# Shaping a minibinder for a tapeworm fatty acid-binding protein

A phenylalanine on a loop is the landmark of this site on fatty acid-binding protein homolog 1 from Echinococcus granulosus. Beside it lie a threonine and a helical stretch rich in nonpolar side chains.

The target sequence: MEAFLGTWKMEKSEGFDKIMERLGVDFVTRKMGNLVKPNLIVTDLGGGKYKMRSESTFKTTECSFKLGEKFKEVTPDSREVASLITVENGVMKHEQDDKTKVTYIERVVEGNELKATVKVDEVVCVRTYSKVA

The starting design, a 69-residue minibinder: SEEEEEEDEAKEERLKAGLTPFMKARIRYLESNPEISEAEKQRRLRAFRRLTERIVEEFRRAARERRRQ

Backbone model:
């Protein structure tokens, strides 16, 4: 987890519209989601607990979790999902199950870059972040 | 065509109507949060307004471009 801590500015997002469409996100929300590039803030809360916060002009969401323990998360498009986060071989694996589809997110840090790969069925989105300070 | 133009205008109106609840929710969130200064609240509201204006503008541009093809 230490490598993932900090504030990450989104630099690029490719394929997110298709992910949102596959997940059934409504037209208006998809238009907003395609224009915003939310910052990702990952914080160590102590006691094995972490917080992940997404901040954008559109919406602020956050969740708190322990690795390997399922938790409830509300996505920016307002879906309530059952989530699980683990870190394996330097890869953060994040699953979001909305009872219809499962979104798989893998985050890898290399230097000052965080790459998030989002998959739903055969649809793939790649998001790239740079570390702020 | 006139039919495509009317459909695009109807979609634009639905888009604008759909943005209103998000603006209201954003206002409520910012006004209910005491940790955010008044200056910061106004800055974030202006940014949100600009975002909604961009969404509508880009929709109009895309619609006109489609009709030319």

At the start, the binder's first helix lays Leu15, Leu19 and Phe22 against target Val28, with Phe22 also reaching the landmark, Phe58. From the second helix, Phe48 and Leu51 meet target Thr57 and Phe58, while Ile55 rests on the target's helical Lys31, Met32 and Leu35.

All structures and effects on binding described here are computed, not measured in a laboratory.

## Variant 1: A47I/L51N/I55D

What happens when the binder's second helix gains bulk at 47 and polar groups at 51 and 55?

Prediction: Affinity is computed to be lower than for the starting design.

Binder Leu51 had covered target Leu35, Val36, Thr57 and Phe58, and Ile55 had lain along the target helix. The variant has no reliable placement. Burying a charged aspartate is a plausible cost, but the edits cannot be separated.

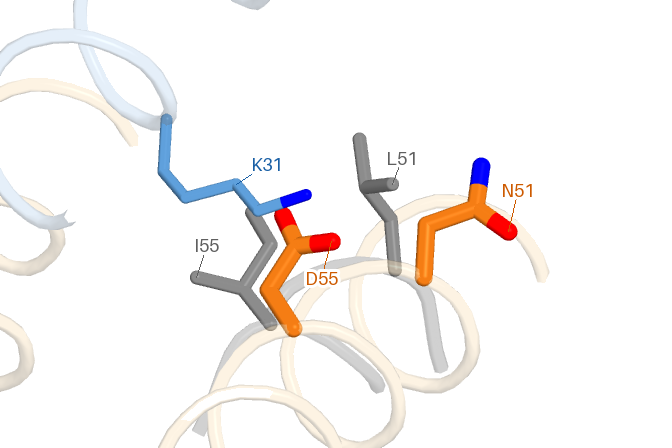
I55D and L51N with target Lys31, the old binder laid onto the new pose, with old side chains gray, new ones orange and target residues blue. In every panel, a dashed line is a polar contact in that particular model; the discussion ignores those that don't recur across predictions.

## Variant 2: R26F/A47V/L51H

How do rings at binder positions 26 and 51 fare alongside a valine at 47?

Prediction: The calculation disfavors them relative to the start.

Binder Arg26 had only skimmed the target from Ser56 to Thr60, and Ala47 had grazed Thr57. The model now cannot place the binder with confidence. Histidine may fit poorly in leucine's largely nonpolar surroundings, though either other edit could be responsible.

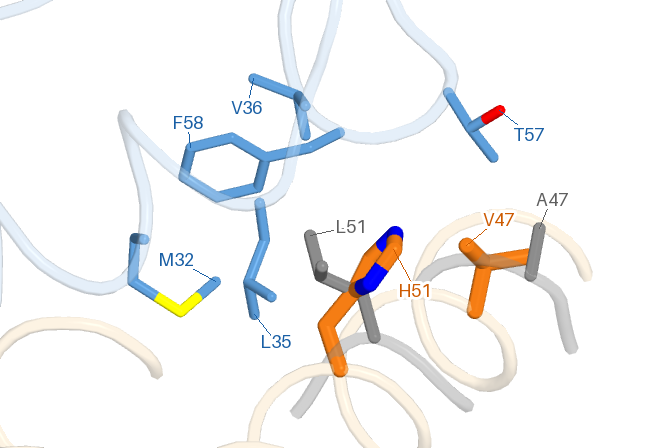
L51H and A47V with target Met32, Leu35, Val36, Thr57 and Phe58.

## Variant 3: G18W

What if a glycine in the binder's first helix becomes tryptophan?

Prediction: The predicted affinity is lower, and the start remains the running best.

Binder Gly18 sits just within reach of target Val28. With tryptophan there, no dependable pose emerges, which suggests that the helices approach too closely to admit a large ring.

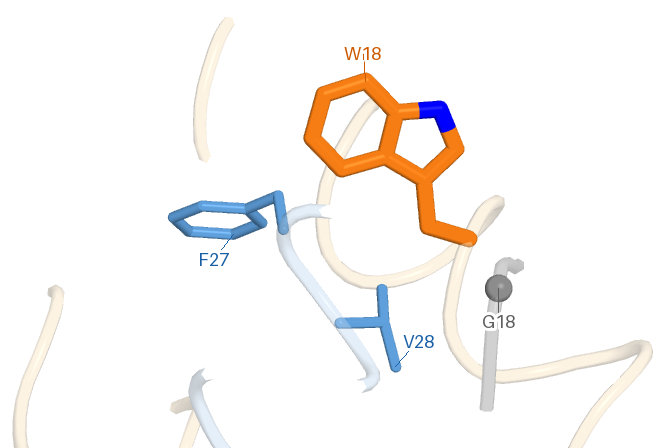
G18W with target Phe27 and Val28.

## Variant 4: P21K/F22L/R54E

What follows from replacing a proline and a phenylalanine in the first helix while reversing a charge in the second?

Prediction: This variant is favored by the calculation and becomes the running best.

Binder Phe22 had touched target Val28, Met32 and Phe58; Leu22 keeps only Val28. Target Met32 also loses binder Leu19 but gains Phe48 and Leu51. Binder Glu54 settles against target Leu35, which arginine had only brushed. Position 21 makes no lasting contact either way, although removing proline may steady the helix. No single edit can claim the gain.

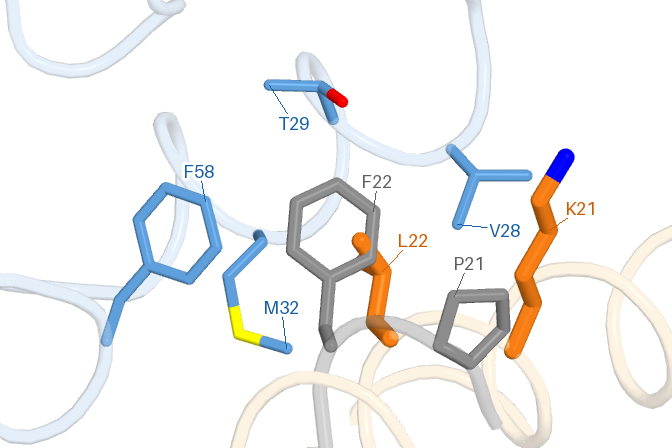
F22L and P21K with target Val28, Thr29, Met32 and Phe58.

## Variant 5: A47I/L51N/E54I

Suppose the second helix carries an asparagine at 51 with an isoleucine one turn to either side. How does it compare?

Prediction: The computed affinity is probably lower, so the running best stands.

Binder Ile47 leans more fully on target Thr57, while Asn51 gives up Thr57 and keeps Met32 and Leu35. Binder Ile54 stays on target Leu35, and Arg26 gains contact with target Phe58, including a backbone hydrogen bond. These contacts do not explain the likely decline.

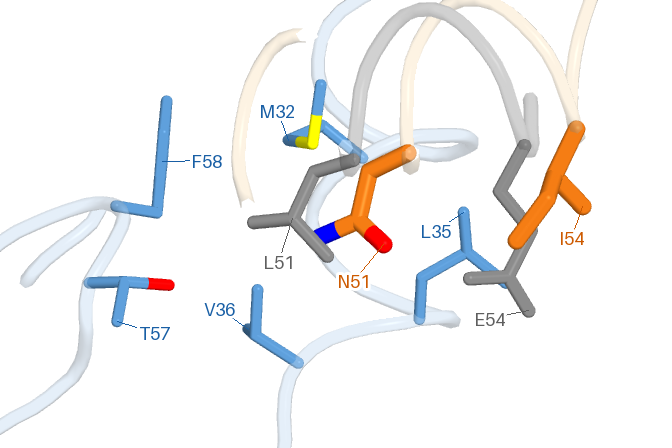
L51N and E54I with target Met32, Leu35, Val36, Thr57 and Phe58.

## Variant 6: R26F/L51D/E54R

What about aspartate at 51, together with phenylalanine at 26 and a return to arginine at 54?

Prediction: The predicted affinity is far lower than that of the running best.

No trustworthy pose remains. A phenylalanine side chain cannot supply the hydrogen bond that binder Arg26 made to the backbone of target Thr57. Aspartate puts a charge where Leu51 met target Met32, Leu35 and Thr57. Either change could contribute.

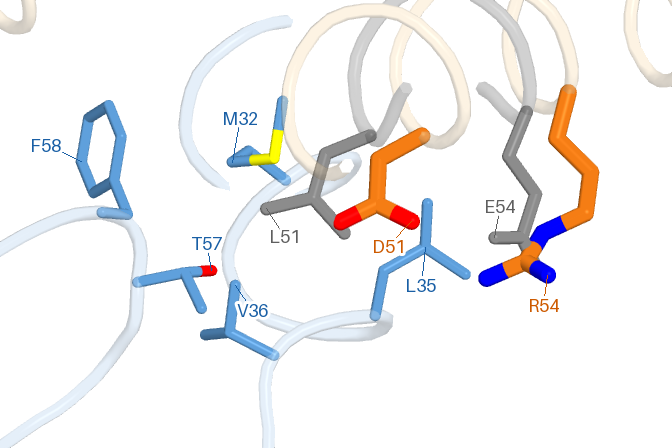
L51D and E54R with target Met32, Leu35, Val36, Thr57 and Phe58.

## Variant 7: L15M/F48L/I55R

How does the interface respond to methionine at 15, leucine at 48 and arginine at 55?

Prediction: The combination is disfavored by the calculation.

Binder Leu15 had lightly touched target Phe27 and Val28, Phe48 had bridged Met32, Thr57 and Phe58, and Ile55 had covered Lys31, Met32 and Leu35. The binder now adopts a different pose in which none of the new residues holds a contact. Shrinking one nonpolar anchor while charging another may undo the original fit.

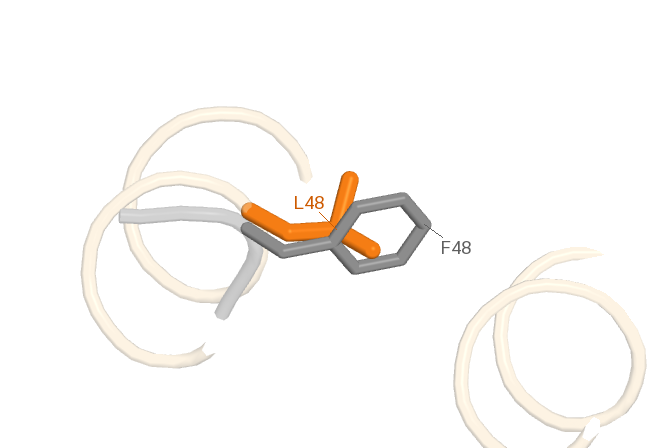
F48L with the old binder laid onto the new pose and no target residue near enough to draw.

## Variant 8: L15W/R26D/F48T

What comes of a larger residue at 15, an acid at 26 and a small polar residue at 48?

Prediction: The calculation strongly disfavors this variant.

Its position on the target is uncertain. Threonine probably cannot fill the space of binder Phe48, and aspartate cannot donate Arg26's hydrogen bond to the target backbone. The part played by Trp15, replacing a light contact, is unknown.

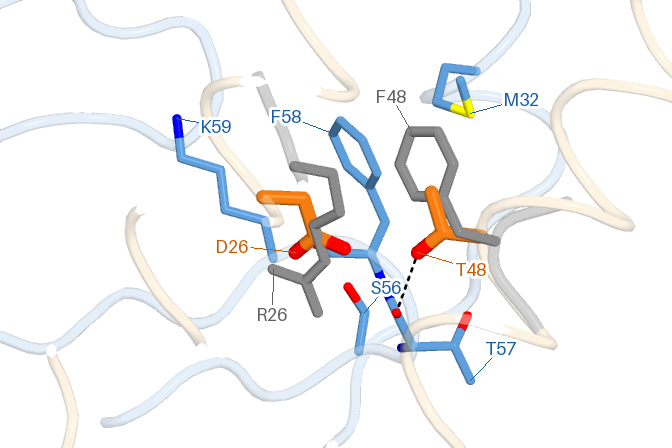
F48T and R26D with target Met32, Ser56, Thr57, Phe58 and Lys59.

## Variant 9: R26H

What does histidine at binder position 26 do by itself?

Prediction: The modelled affinity is lower, and the edit is set aside.

His26 keeps a hydrogen bond to the backbone of target Thr57, adds one to that of Phe58, and lies against Phe58. Target Thr57 gains binder Ala47 but loses Leu51. The contacts offer no clear reason for the drop, a reminder that added hydrogen bonds need not improve a design.

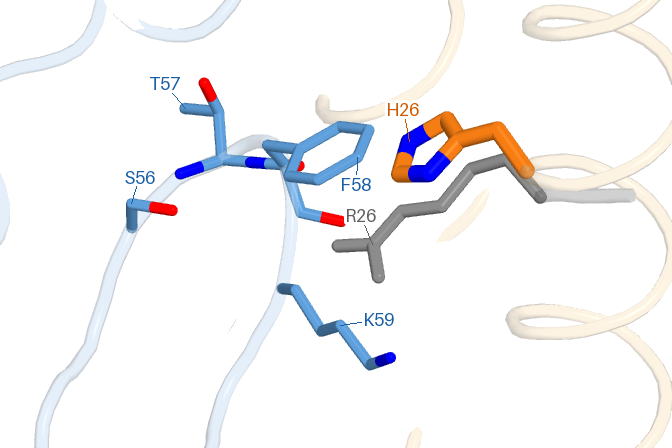
R26H with target Ser56, Thr57, Phe58 and Lys59.

## Variant 10: R26H/L51N/E54I

And if that histidine arrives with asparagine at 51 and isoleucine at 54?

Prediction: The predicted affinity is higher, and all three edits enter the running best.

Binder His26 rests on target Phe58 and bonds to its backbone, replacing arginine's bond to Thr57. Asn51 keeps target Met32 and Leu35 but releases Thr57, and Ile54 stays on Leu35. Elsewhere, binder Leu22, Tyr29 and Arg44 gain target Met32, Lys59 and Thr57, respectively.

Comparison with variant 9 shows that L51N/E54I helps as a pair when His26 is present, perhaps because isoleucine suits target Leu35 better than glutamate does. The same pair appears in variant 5, so its value seems to depend on its neighbors.

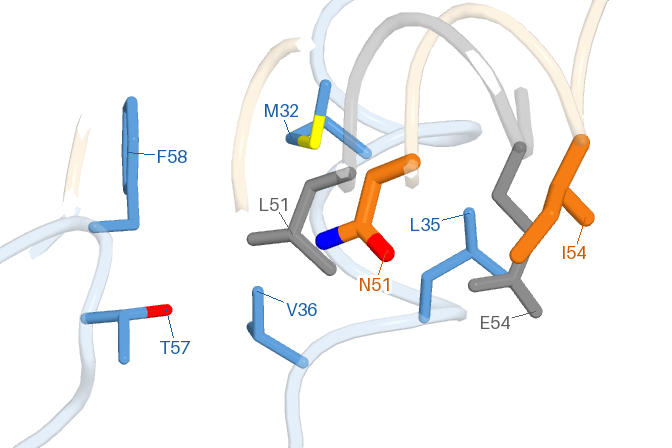
L51N and E54I with target Met32, Leu35, Val36, Thr57 and Phe58.

## Variant 11: H26L

What happens if binder position 26 becomes leucine, whose side chain cannot form hydrogen bonds?

Prediction: Leucine is favored by the calculation and is carried forward.

The bond to target Phe58 disappears, and Leu26 only grazes Thr57 and Phe58. Binder Leu22 and Tyr29 also release target Met32 and Lys59. The contacts do not account for the gain; leucine's preference for helices, or its lower cost of leaving water, might.

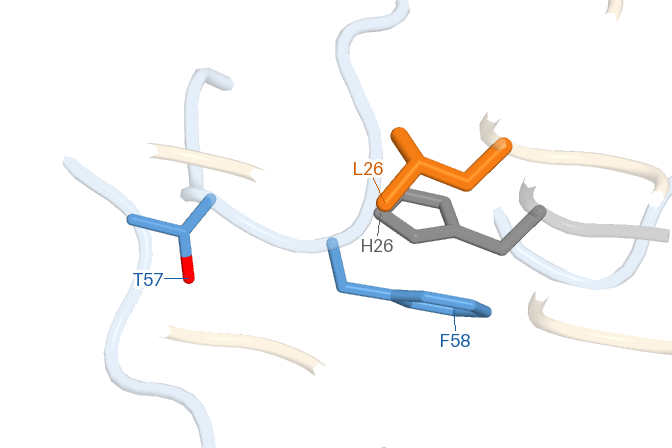
H26L with target Thr57 and Phe58.

## Variant 12: A47Y

How does tyrosine fare in place of the second helix's Ala47?

Prediction: The computed affinity is far lower than for the running best.

Binder Ala47 had sat directly against target Thr57, and with tyrosine the model finds no convincing arrangement. The ring is probably too large for the space beside the loop.

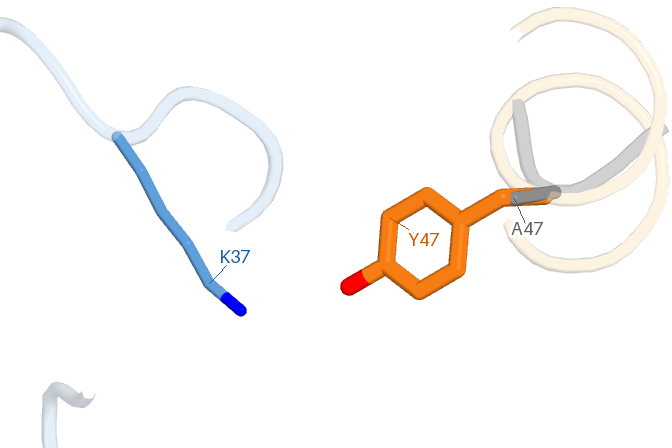
A47Y with target Lys37, the old binder laid onto the new pose.

## Variant 13: E40D

Does it matter if an acidic side chain in the second helix is shortened?

Prediction: The predicted affinity is about the same, and the running best keeps Glu40.

Neither acid holds a contact with the target, which fits the outcome. Binder Arg44 gains a hydrogen bond to the backbone of target Ser56 without evident benefit.

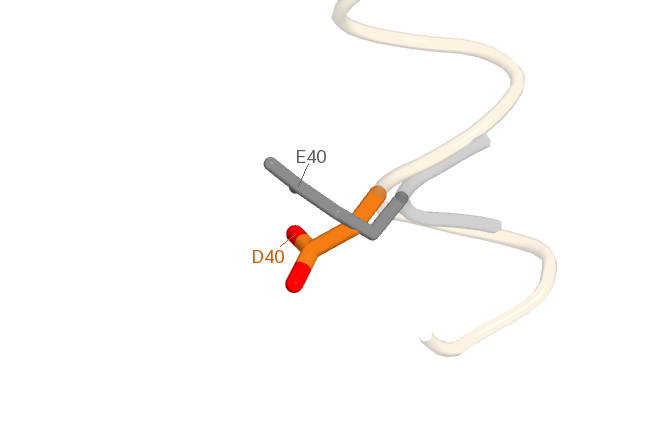
E40D, with no target residue near enough to draw.

## Variant 14: E6A

What is the effect of removing a charge early in the first helix?

Prediction: The calculation is essentially indifferent, and the edit is not kept.

Binder position 6 has no stable contact as either glutamate or alanine. A new contact between binder Tyr29 and target Thr60 makes no apparent difference.

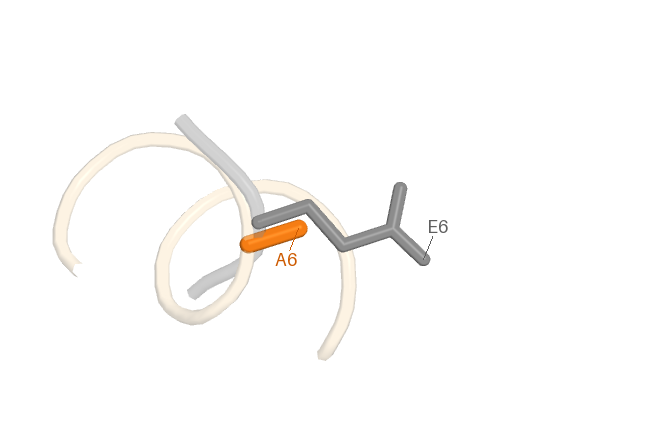
E6A, with no target residue close enough to show.

## Variant 15: L26F/R49H/I54R

Where do phenylalanine at 26, histidine at 49 and arginine at 54 lead?

Prediction: Together they are heavily disfavored by the calculation.

Binder Phe26 presses on target Phe58, Arg54 keeps Leu35, and position 49 remains out of contact. Binder Leu22 trades target Phe58 for Met32, and Ala47 loses Thr57, while Leu15 gains Phe27 and Arg44 bonds to the Thr57 backbone. The ring may displace its neighbors from the loop, but these mixed changes do not explain so large a fall.

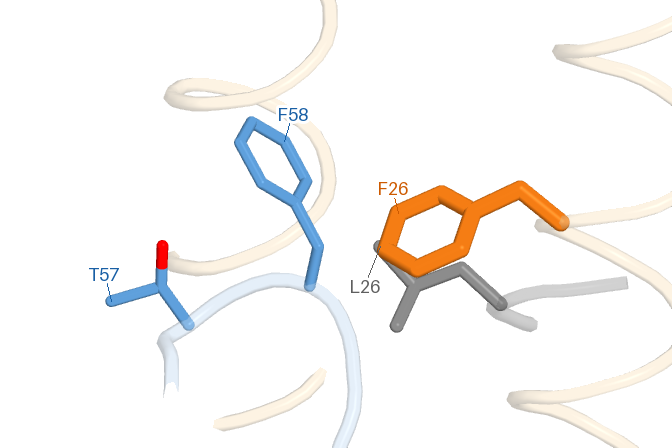
L26F with target Thr57 and Phe58.

## Variant 16: A47I

What does isoleucine do at binder position 47 when it is the only edit?

Prediction: The modelled affinity is roughly unchanged, so Ala47 stays.

Isoleucine touches target Thr57 just as alanine does. Set beside variant 12, this suggests room for a branched aliphatic side chain, though not for tyrosine's ring.

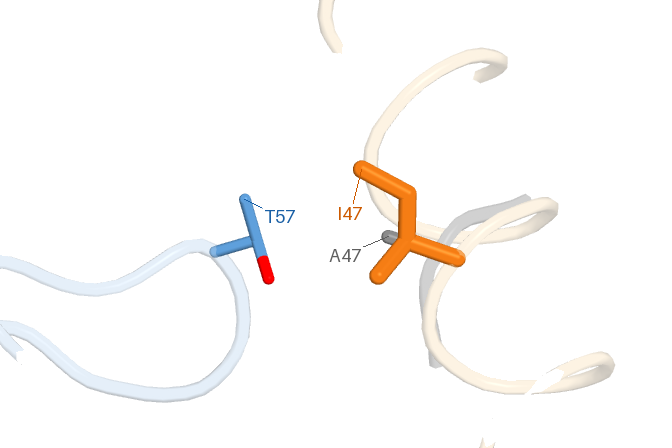
A47I with target Thr57.

## What this target wants

The best design overall is variant 11: SEEEEEEDEAKEERLKAGLTKLMKALIRYLESNPEISEAEKQRRLRAFRRNTEIIVEEFRRAARERRRQ

It carries P21K/F22L/R26L/L51N/R54I relative to the start. Its predicted affinity is far higher, and its interface is modelled with moderate confidence.

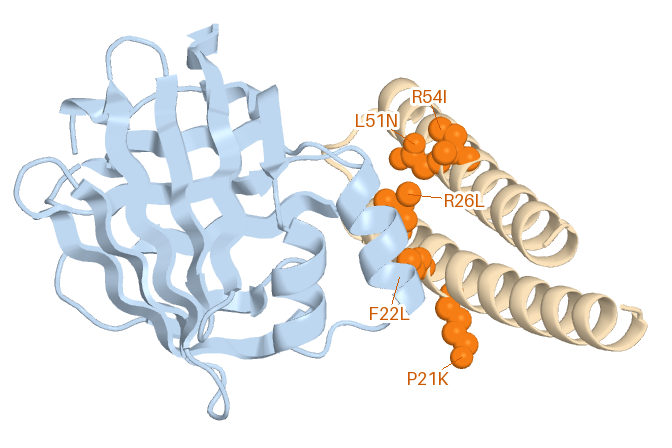
The whole final complex, target pale blue and binder pale orange, with side chains that differ from the start as orange spheres.

The predictions favor a mostly nonpolar binder face spanning the target's helix and loop. Binder Leu15, Leu19 and Leu22 gather on target Val28, with Leu22 also reaching Phe58. The aromatic Phe48 bridges target Met32 and Phe58, and the aliphatic Ile55 covers Lys31, Met32 and Leu35. Every variant replacing Phe48 or Ile55 is disfavored, although neither is edited alone.

Around target Leu35, the calculation favors binder Asn51 and Ile54 as a pair in the right context, so a neutral polar side chain can belong in this face. Beside the loop, it prefers leucine to histidine at 26 and accepts alanine or isoleucine at 47. Binder Arg44 rests on target Thr57 and hydrogen-bonds to Thr60.

The clearest things to avoid, by these predictions, are large rings at binder positions 18 and 47. Charges at 51 or 55, and phenylalanine or aspartate at 26, are also suspect, though the evidence against them comes only from combined edits.